# Shaping a minibinder for a Streptomyces TIGR03086 protein

The target is a TIGR03086 family protein from Streptomyces. Its site spans helices, strands and loops, with nonpolar patches set among charged side chains.

Target sequence: MNSGELLERSLAYALGSVAEVGPAGLGRDTPCAEWDLGELLDHLDDSLEALYEGLTGGRIELFPRADRACGFRTRACAVLGAWAAGPPPSTLVGERPLDVRVMGAVGAVEIAVHGWDVAQACGRPRPIPVALAAELLSVARCVVAEEDRGVRFAAPVVVPPRARADVRLLGFLGRRDSFPR

Starting minibinder, 73 residues: DDDDDDDDEIIEELKKILKELERNGGELSDSSIDILFKIAFKPSENKEIRKLLNELFRKYSFFTPFFYRILKK

In silico complex, binder last:
Amino acid sequence: MNSGELLERSLAYALGSVAEVGPAGLGRDTPCAEWDLGELLDHLDDSLEALYEGLTGGRIELFPRADRACGFRTRACAVLGAWAAGPPPSTLVGERPLDVRVMGAVGAVEIAVHGWDVAQACGRPRPIPVALAAELLSVARCVVAEEDRGVRFAAPVVVPPRARADVRLLGFLGRRDSFPR
Amino acid sequence: DDDDDDDDEIIEELKKILKELERNGGELSDSSIDILFKIAFKPSENKEIRKLLNELFRKYSFFTPFFYRILKK
């Protein structure tokens, strides 16, 4: 599966999760201990904005941008449209090039995993599709290193070795397959 | 045995890509990136392969500023 397919499938999954969010739920706890549901959604929107900047502007800004003028679905469609338009092969982060395939694959992990977090916060669990999760785990294993544990990622959760790929992906990223209420 | 031989070939390929990366100041050819992704999606529990993949992706992607913006637990 290529990065564009990963990104498309991750956005489709996350759209399903976000569709369940109502304004009254924004204060709910999430699997991300630092964020309530509203803050998690703000971060996810910024992640889509970062992808859009890289696909269309030739540069990704170093700081989060708060622009809540459009909804998640509109941002997701904009990202997919920008990808389909044939972006340049690389974008800049500071003065260094970043390959758009790497950007898209990492973005896909972010989107799917936080899409799962949103669904958990809404009390309507939605497993990440197994085939998608298997591919995303391959990406996550490349980009998450031991030195990231305790800083950006929690320690991995032990799961059965033959667990479904979605359970293995979430465990690798420090999440249980169900989060306590 | 056959899996060990395949792993040795993968390790050699990743080491070649790592040398290219270092020689070219953090850039890789399109063919090297294609090979890197093909290896990344092939399941492996070989510790040397996982270590080389981590090193390559982190050095190539200039990981810190971009991933601090979007990858957060």

All structures and binding changes here are computational predictions, and none is confirmed by measurement. Mutations always refer to the binder, and each is judged against the working design, the best so far.

## Helices 3 and 4

What does Arg69Ala do in the binder's helix 4? It is predicted to weaken binding and is dropped. Arginine forms salt bridges with target Asp46 and Glu53 and a hydrogen bond to the Glu61 backbone. Alanine's methyl group can do neither, a likely explanation, although this variant cannot be placed reliably on the target.

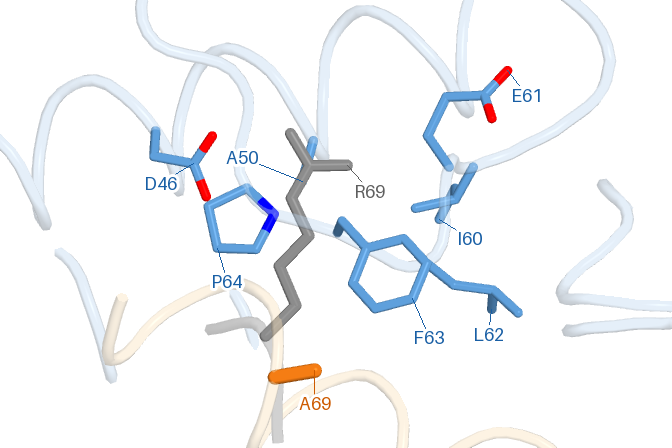
Arg69Ala, laid onto the earlier pose near target Asp46 and Glu61, with the old side chain gray, the new one orange and target residues blue. Here and below, any dashes link polar atoms that lie close in one sampled model; the text follows the consensus of the predictions, so the two can differ.

How does Leu53Tyr fare in helix 3? The design underperforms in silico, so leucine stays. It rests against target Cys142, where a larger, more polar ring may fit poorly, but the mutant's position is too uncertain to tell.

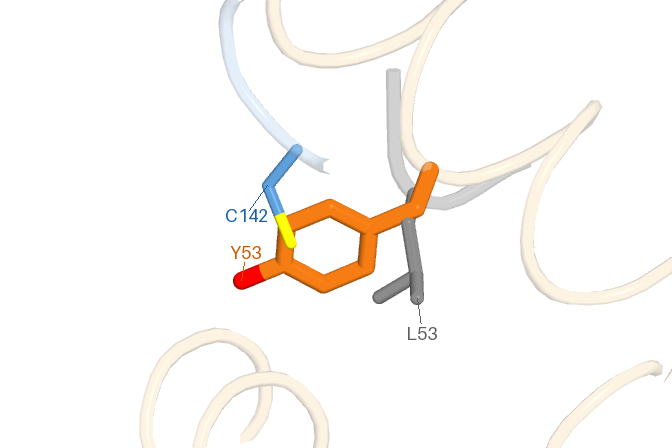
Leu53Tyr beside target Cys142.

What about Tyr68Gln + Ile70Phe in helix 4? Predicted binding is about the same, and neither is kept. Glutamine gives up tyrosine's contact with target Arg152, while phenylalanine reaches beyond target Ser47 to Ala50, Leu51 and Glu110. Gains and losses may cancel.

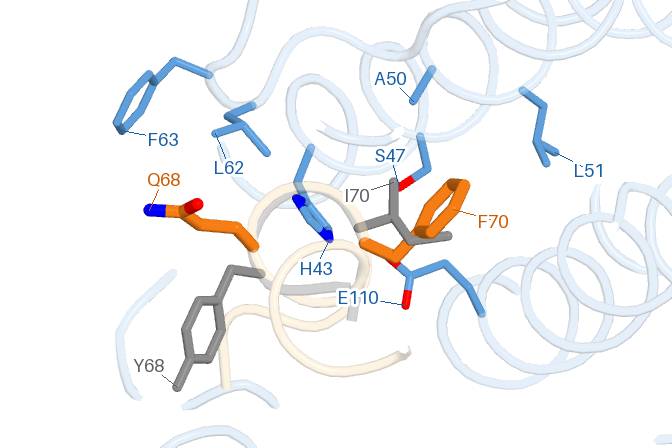
Tyr68Gln + Ile70Phe with target Ser47, Leu51, Phe63 and Glu110.

## Charged positions in helix 2 and the tail

Does Asp30Val in helix 2 make a difference? It leaves predicted binding essentially level and is set aside. Valine loses the salt bridge to target Arg101 and hardly reaches that residue. Binder Asp34 also pairs with Arg101, which may make Asp30 dispensable.

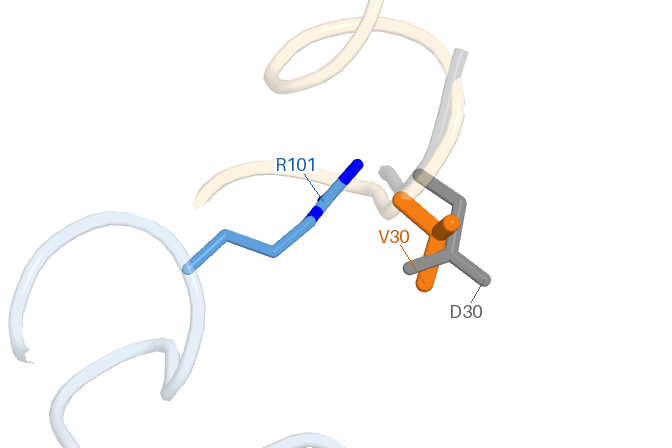
Asp30Val beside target Arg101.

And Lys73Gln, at the tip of the tail? The design performs about equally in silico, so lysine remains. Lysine lies against target Arg152 and Phe153 and shares a backbone hydrogen bond with Arg152. That bond needs no particular side chain, but the mutant's placement is too doubtful to show whether it survives.

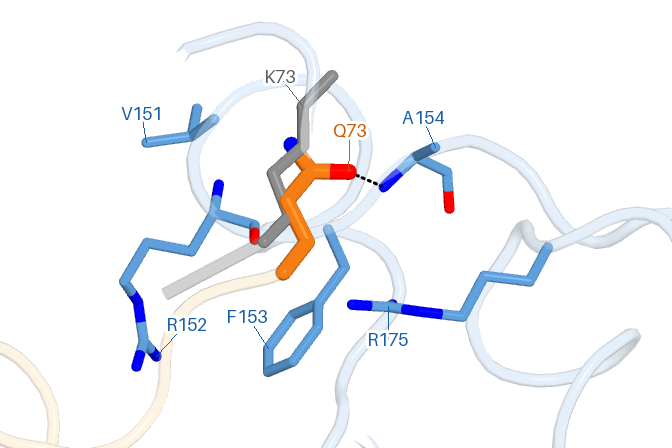
Lys73Gln near target Arg152, Phe153 and Arg175.

## Helix 4 and its surroundings

What follows from Phe62Gly, near the start of helix 4? A large predicted gain makes this the working design. Phenylalanine leans on target Arg96, whereas glycine only grazes that strand. Its neighbours gain contacts: binder Tyr60 with target Leu98, binder Ser61 with target Arg96, and binder Phe63 with target Val143. Removing the ring may let the whole segment settle closer.

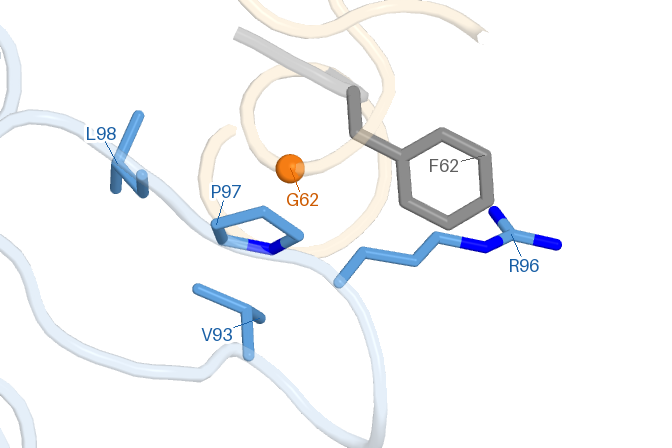
Phe62Gly by target Val93, Arg96, Pro97 and Leu98.

How does the same helix take Pro65Lys + Phe67Ser? The pair is predicted to boost binding, and both carry forward. Lysine keeps proline's contact with target Val93, and its long chain also reaches Leu62 and Arg96. Serine trades phenylalanine's packing against target Val143, Asp148 and Phe153 for side-chain and backbone hydrogen bonds to Arg152. Either mutation, or both, could be responsible.

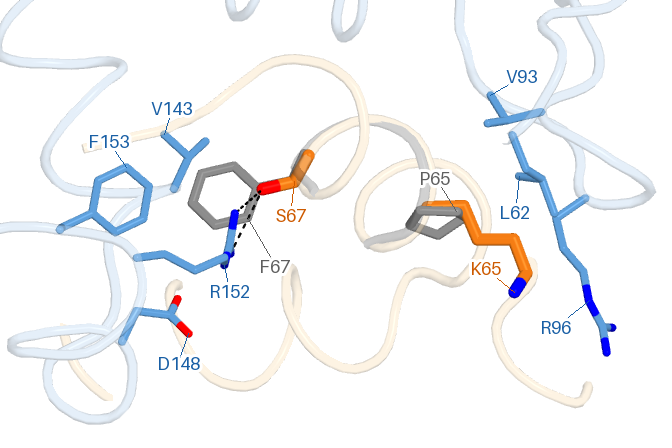
Pro65Lys + Phe67Ser with target Leu62, Val93, Arg96 and Arg152.

Does Ile70Met shift the balance? No clear change is predicted, and isoleucine stays. Both side chains touch target Ser47 and Glu110. Flexible methionine also reaches Leu51, but the backbone hydrogen bond to target His43 disappears, perhaps an even trade.

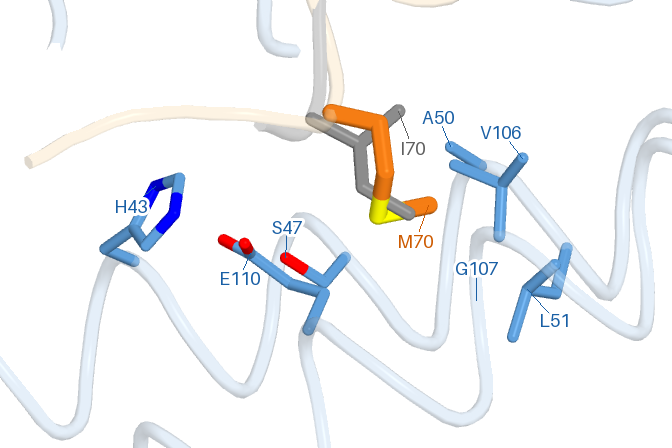
Ile70Met among target His43, Ser47, Leu51 and Glu110.

What happens with Phe57His + Arg69Gln, across helices 3 and 4? This design is expected to be a much weaker binder and is discarded. Histidine puts a polar ring where phenylalanine meets target Cys142, and glutamine removes the charge that pairs with target Asp46 and Glu53. The result agrees with Arg69Ala, but with paired mutations and no dependable model of the complex, the cause stays unresolved.

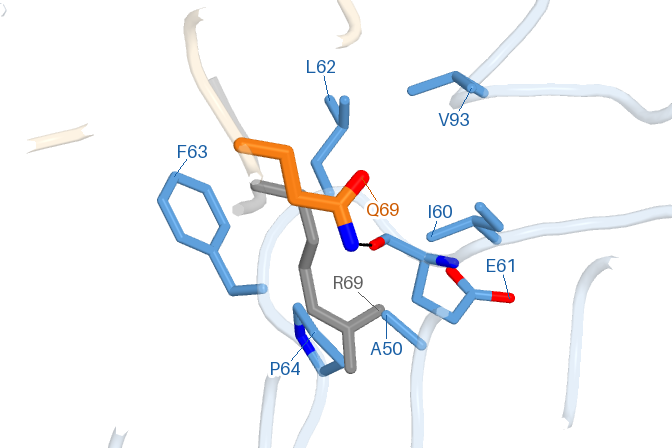
Arg69Gln near target Ala50, Glu61 and Pro64.

## Packing along helix 2 and the tail

Where does Ala40Val in helix 2 lead? It is predicted to strengthen binding and joins the working design. Alanine scarcely reaches target Ser138 and Cys142, while valine sits against both. Its extra methyl groups plausibly fill a small gap.

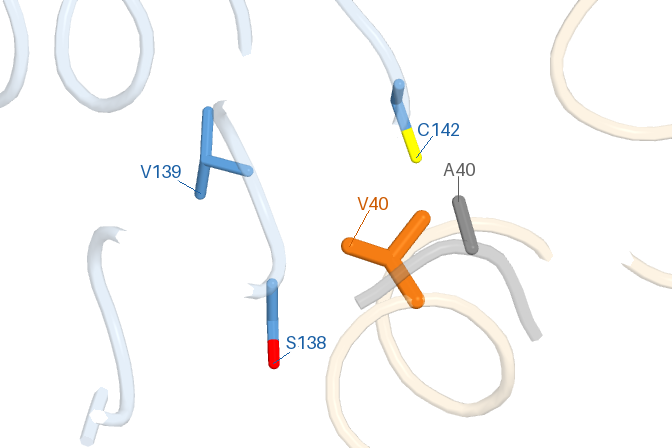
Ala40Val facing target Ser138, Val139 and Cys142.

What comes of Phe37Met + Lys73Leu? The design outperforms in silico, and both mutations are kept. In helix 2, methionine retains contact with target Arg101 and Val102 but leaves Ala105. At the tail, lysine by now only brushes the target, whereas leucine nestles among target Val113, His114, Phe153 and Leu173, with backbone hydrogen bonds to Arg152 and Arg175. This largely nonpolar pocket seems suited to leucine, though the pair does not isolate its effect.

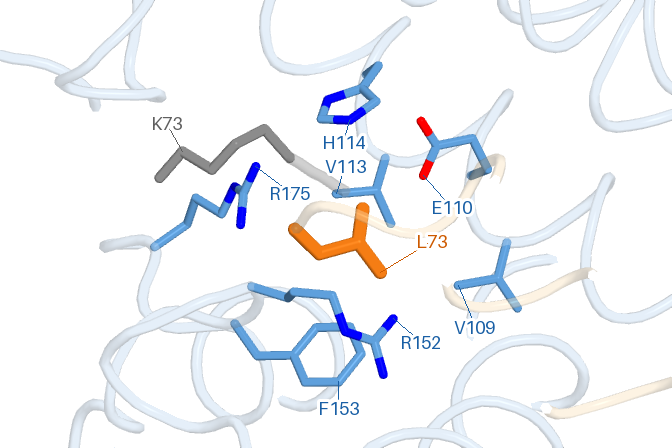
Lys73Leu near target Val113, His114 and Phe153, with the old binder laid onto the new pose.

How does the tail respond to Leu71Tyr? Predicted binding holds steady, and leucine is retained. Both residues contact target Val106, Glu110, Val143 and Phe153. Tyrosine gains a hydrogen bond to the Val106 backbone but loses the backbone bond to target Arg152, apparently for no net benefit.

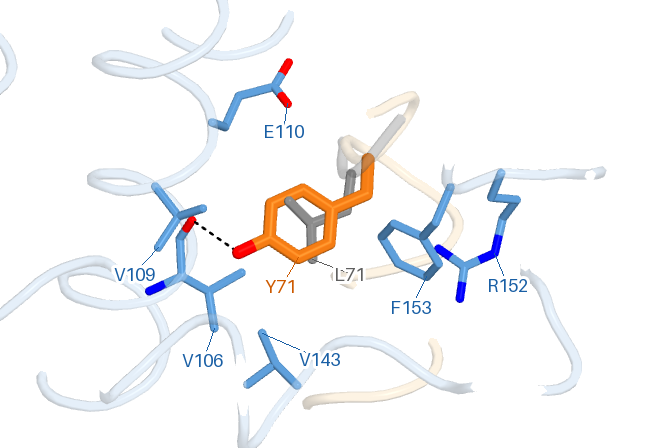
Leu71Tyr among target Val106, Glu110, Val143 and Phe153.

## Across the helices and adjoining loops

Does Arg58Lys matter in helix 3? It is about neutral in silico and is not adopted. Either residue forms a salt bridge with target Glu147, suggesting that either positive group serves.

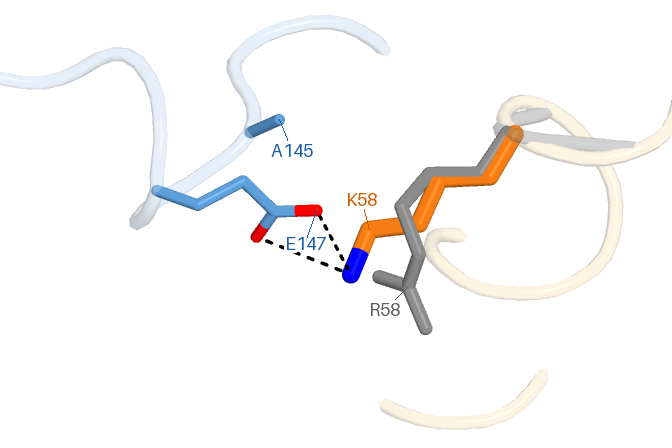
Arg58Lys beside target Ala145 and Glu147.

What does Ile70Met do in the current working design? Again, predicted binding hardly moves, so isoleucine remains. Methionine makes the same exchange, gaining target Leu51 and losing the backbone bond to His43. Extra reach here seems to buy little.

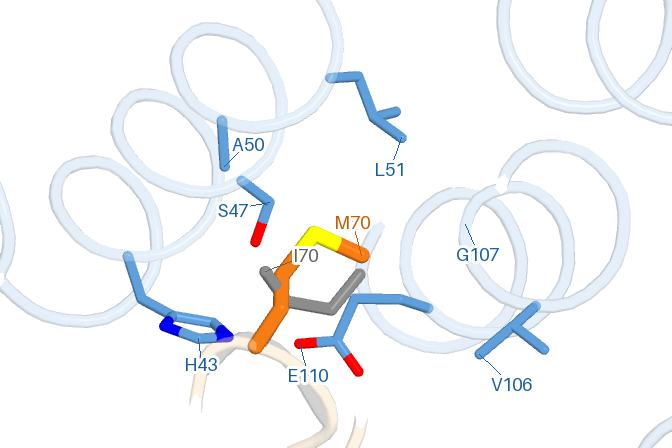
Ile70Met with target His43, Ser47, Leu51 and Glu110.

And Val40Ser, back in helix 2? It is predicted to diminish binding, so valine stays. Valine now presses against target Val139 and Cys142, which the smaller, polar serine only skims. Together with the alanine comparison, this points to a need for modest nonpolar bulk.

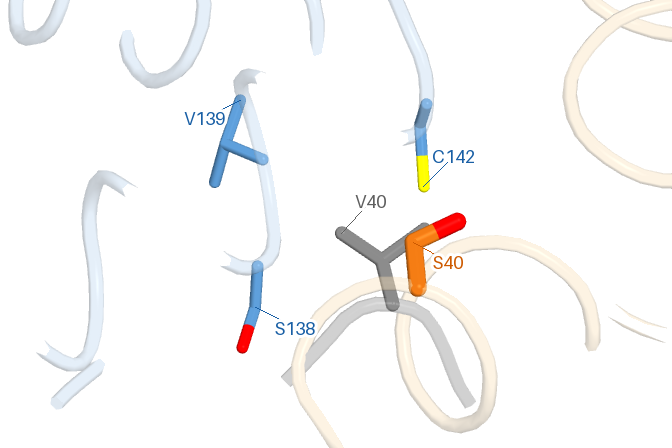
Val40Ser facing target Ser138, Val139 and Cys142.

What is the effect of Tyr60Phe + Leu71Ile, both in loops? The design is expected to bind about as well, and neither is taken up. Phenylalanine still covers target Leu98 and Val102 but lacks the hydroxyl that bonds to the Asp99 backbone. Isoleucine keeps leucine's contacts except target Val143. The preserved nonpolar packing may be enough.

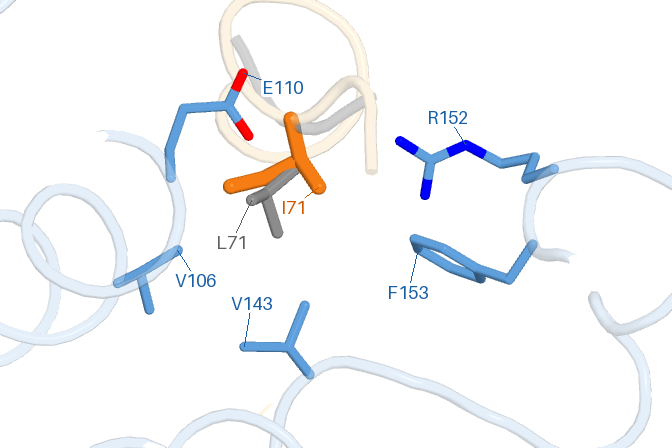
Leu71Ile near target Val106, Glu110, Val143 and Phe153.

## The interface as a whole

The best design carries Phe37Met + Ala40Val + Phe62Gly + Pro65Lys + Phe67Ser + Lys73Leu and is expected to be a much stronger binder than the start.

Final sequence: DDDDDDDDEIIEELKKILKELERNGGELSDSSIDILMKIVFKPSENKEIRKLLNELFRKYSGFTKFSYRILKL

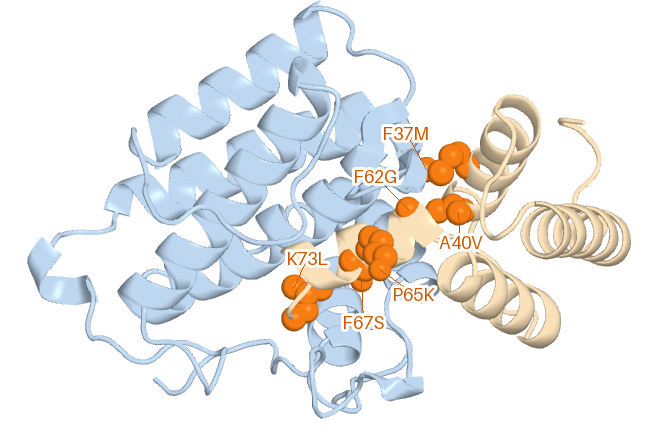
The final complex, with the target pale blue, the binder pale orange and side chains that differ from the start as orange spheres.

The predictions favor nonpolar side chains sized to their sites. Around target Cys142, that means binder Val40 and Leu53, with Phe57 alongside. Near the target's strands they favor glycine over phenylalanine at binder position 62, while binder Phe66, never mutated, covers a broad nonpolar patch. Among charged residues, the clearest preference is for binder Arg69, facing target Asp46.

Lys65 with Ser67, and Met37 with Leu73, are favored as pairs in the binder. They bring hydrogen bonds to target Arg152 and a nonpolar tail tip beside target Phe153. Binder positions 30, 58, 60, 68, 70 and 71 appear tolerant of the mutations tried. The choices to avoid, according to the predictions, are losing the arginine at 69, tyrosine at 53, alanine or serine at 40, and restoring the bulky ring at 62.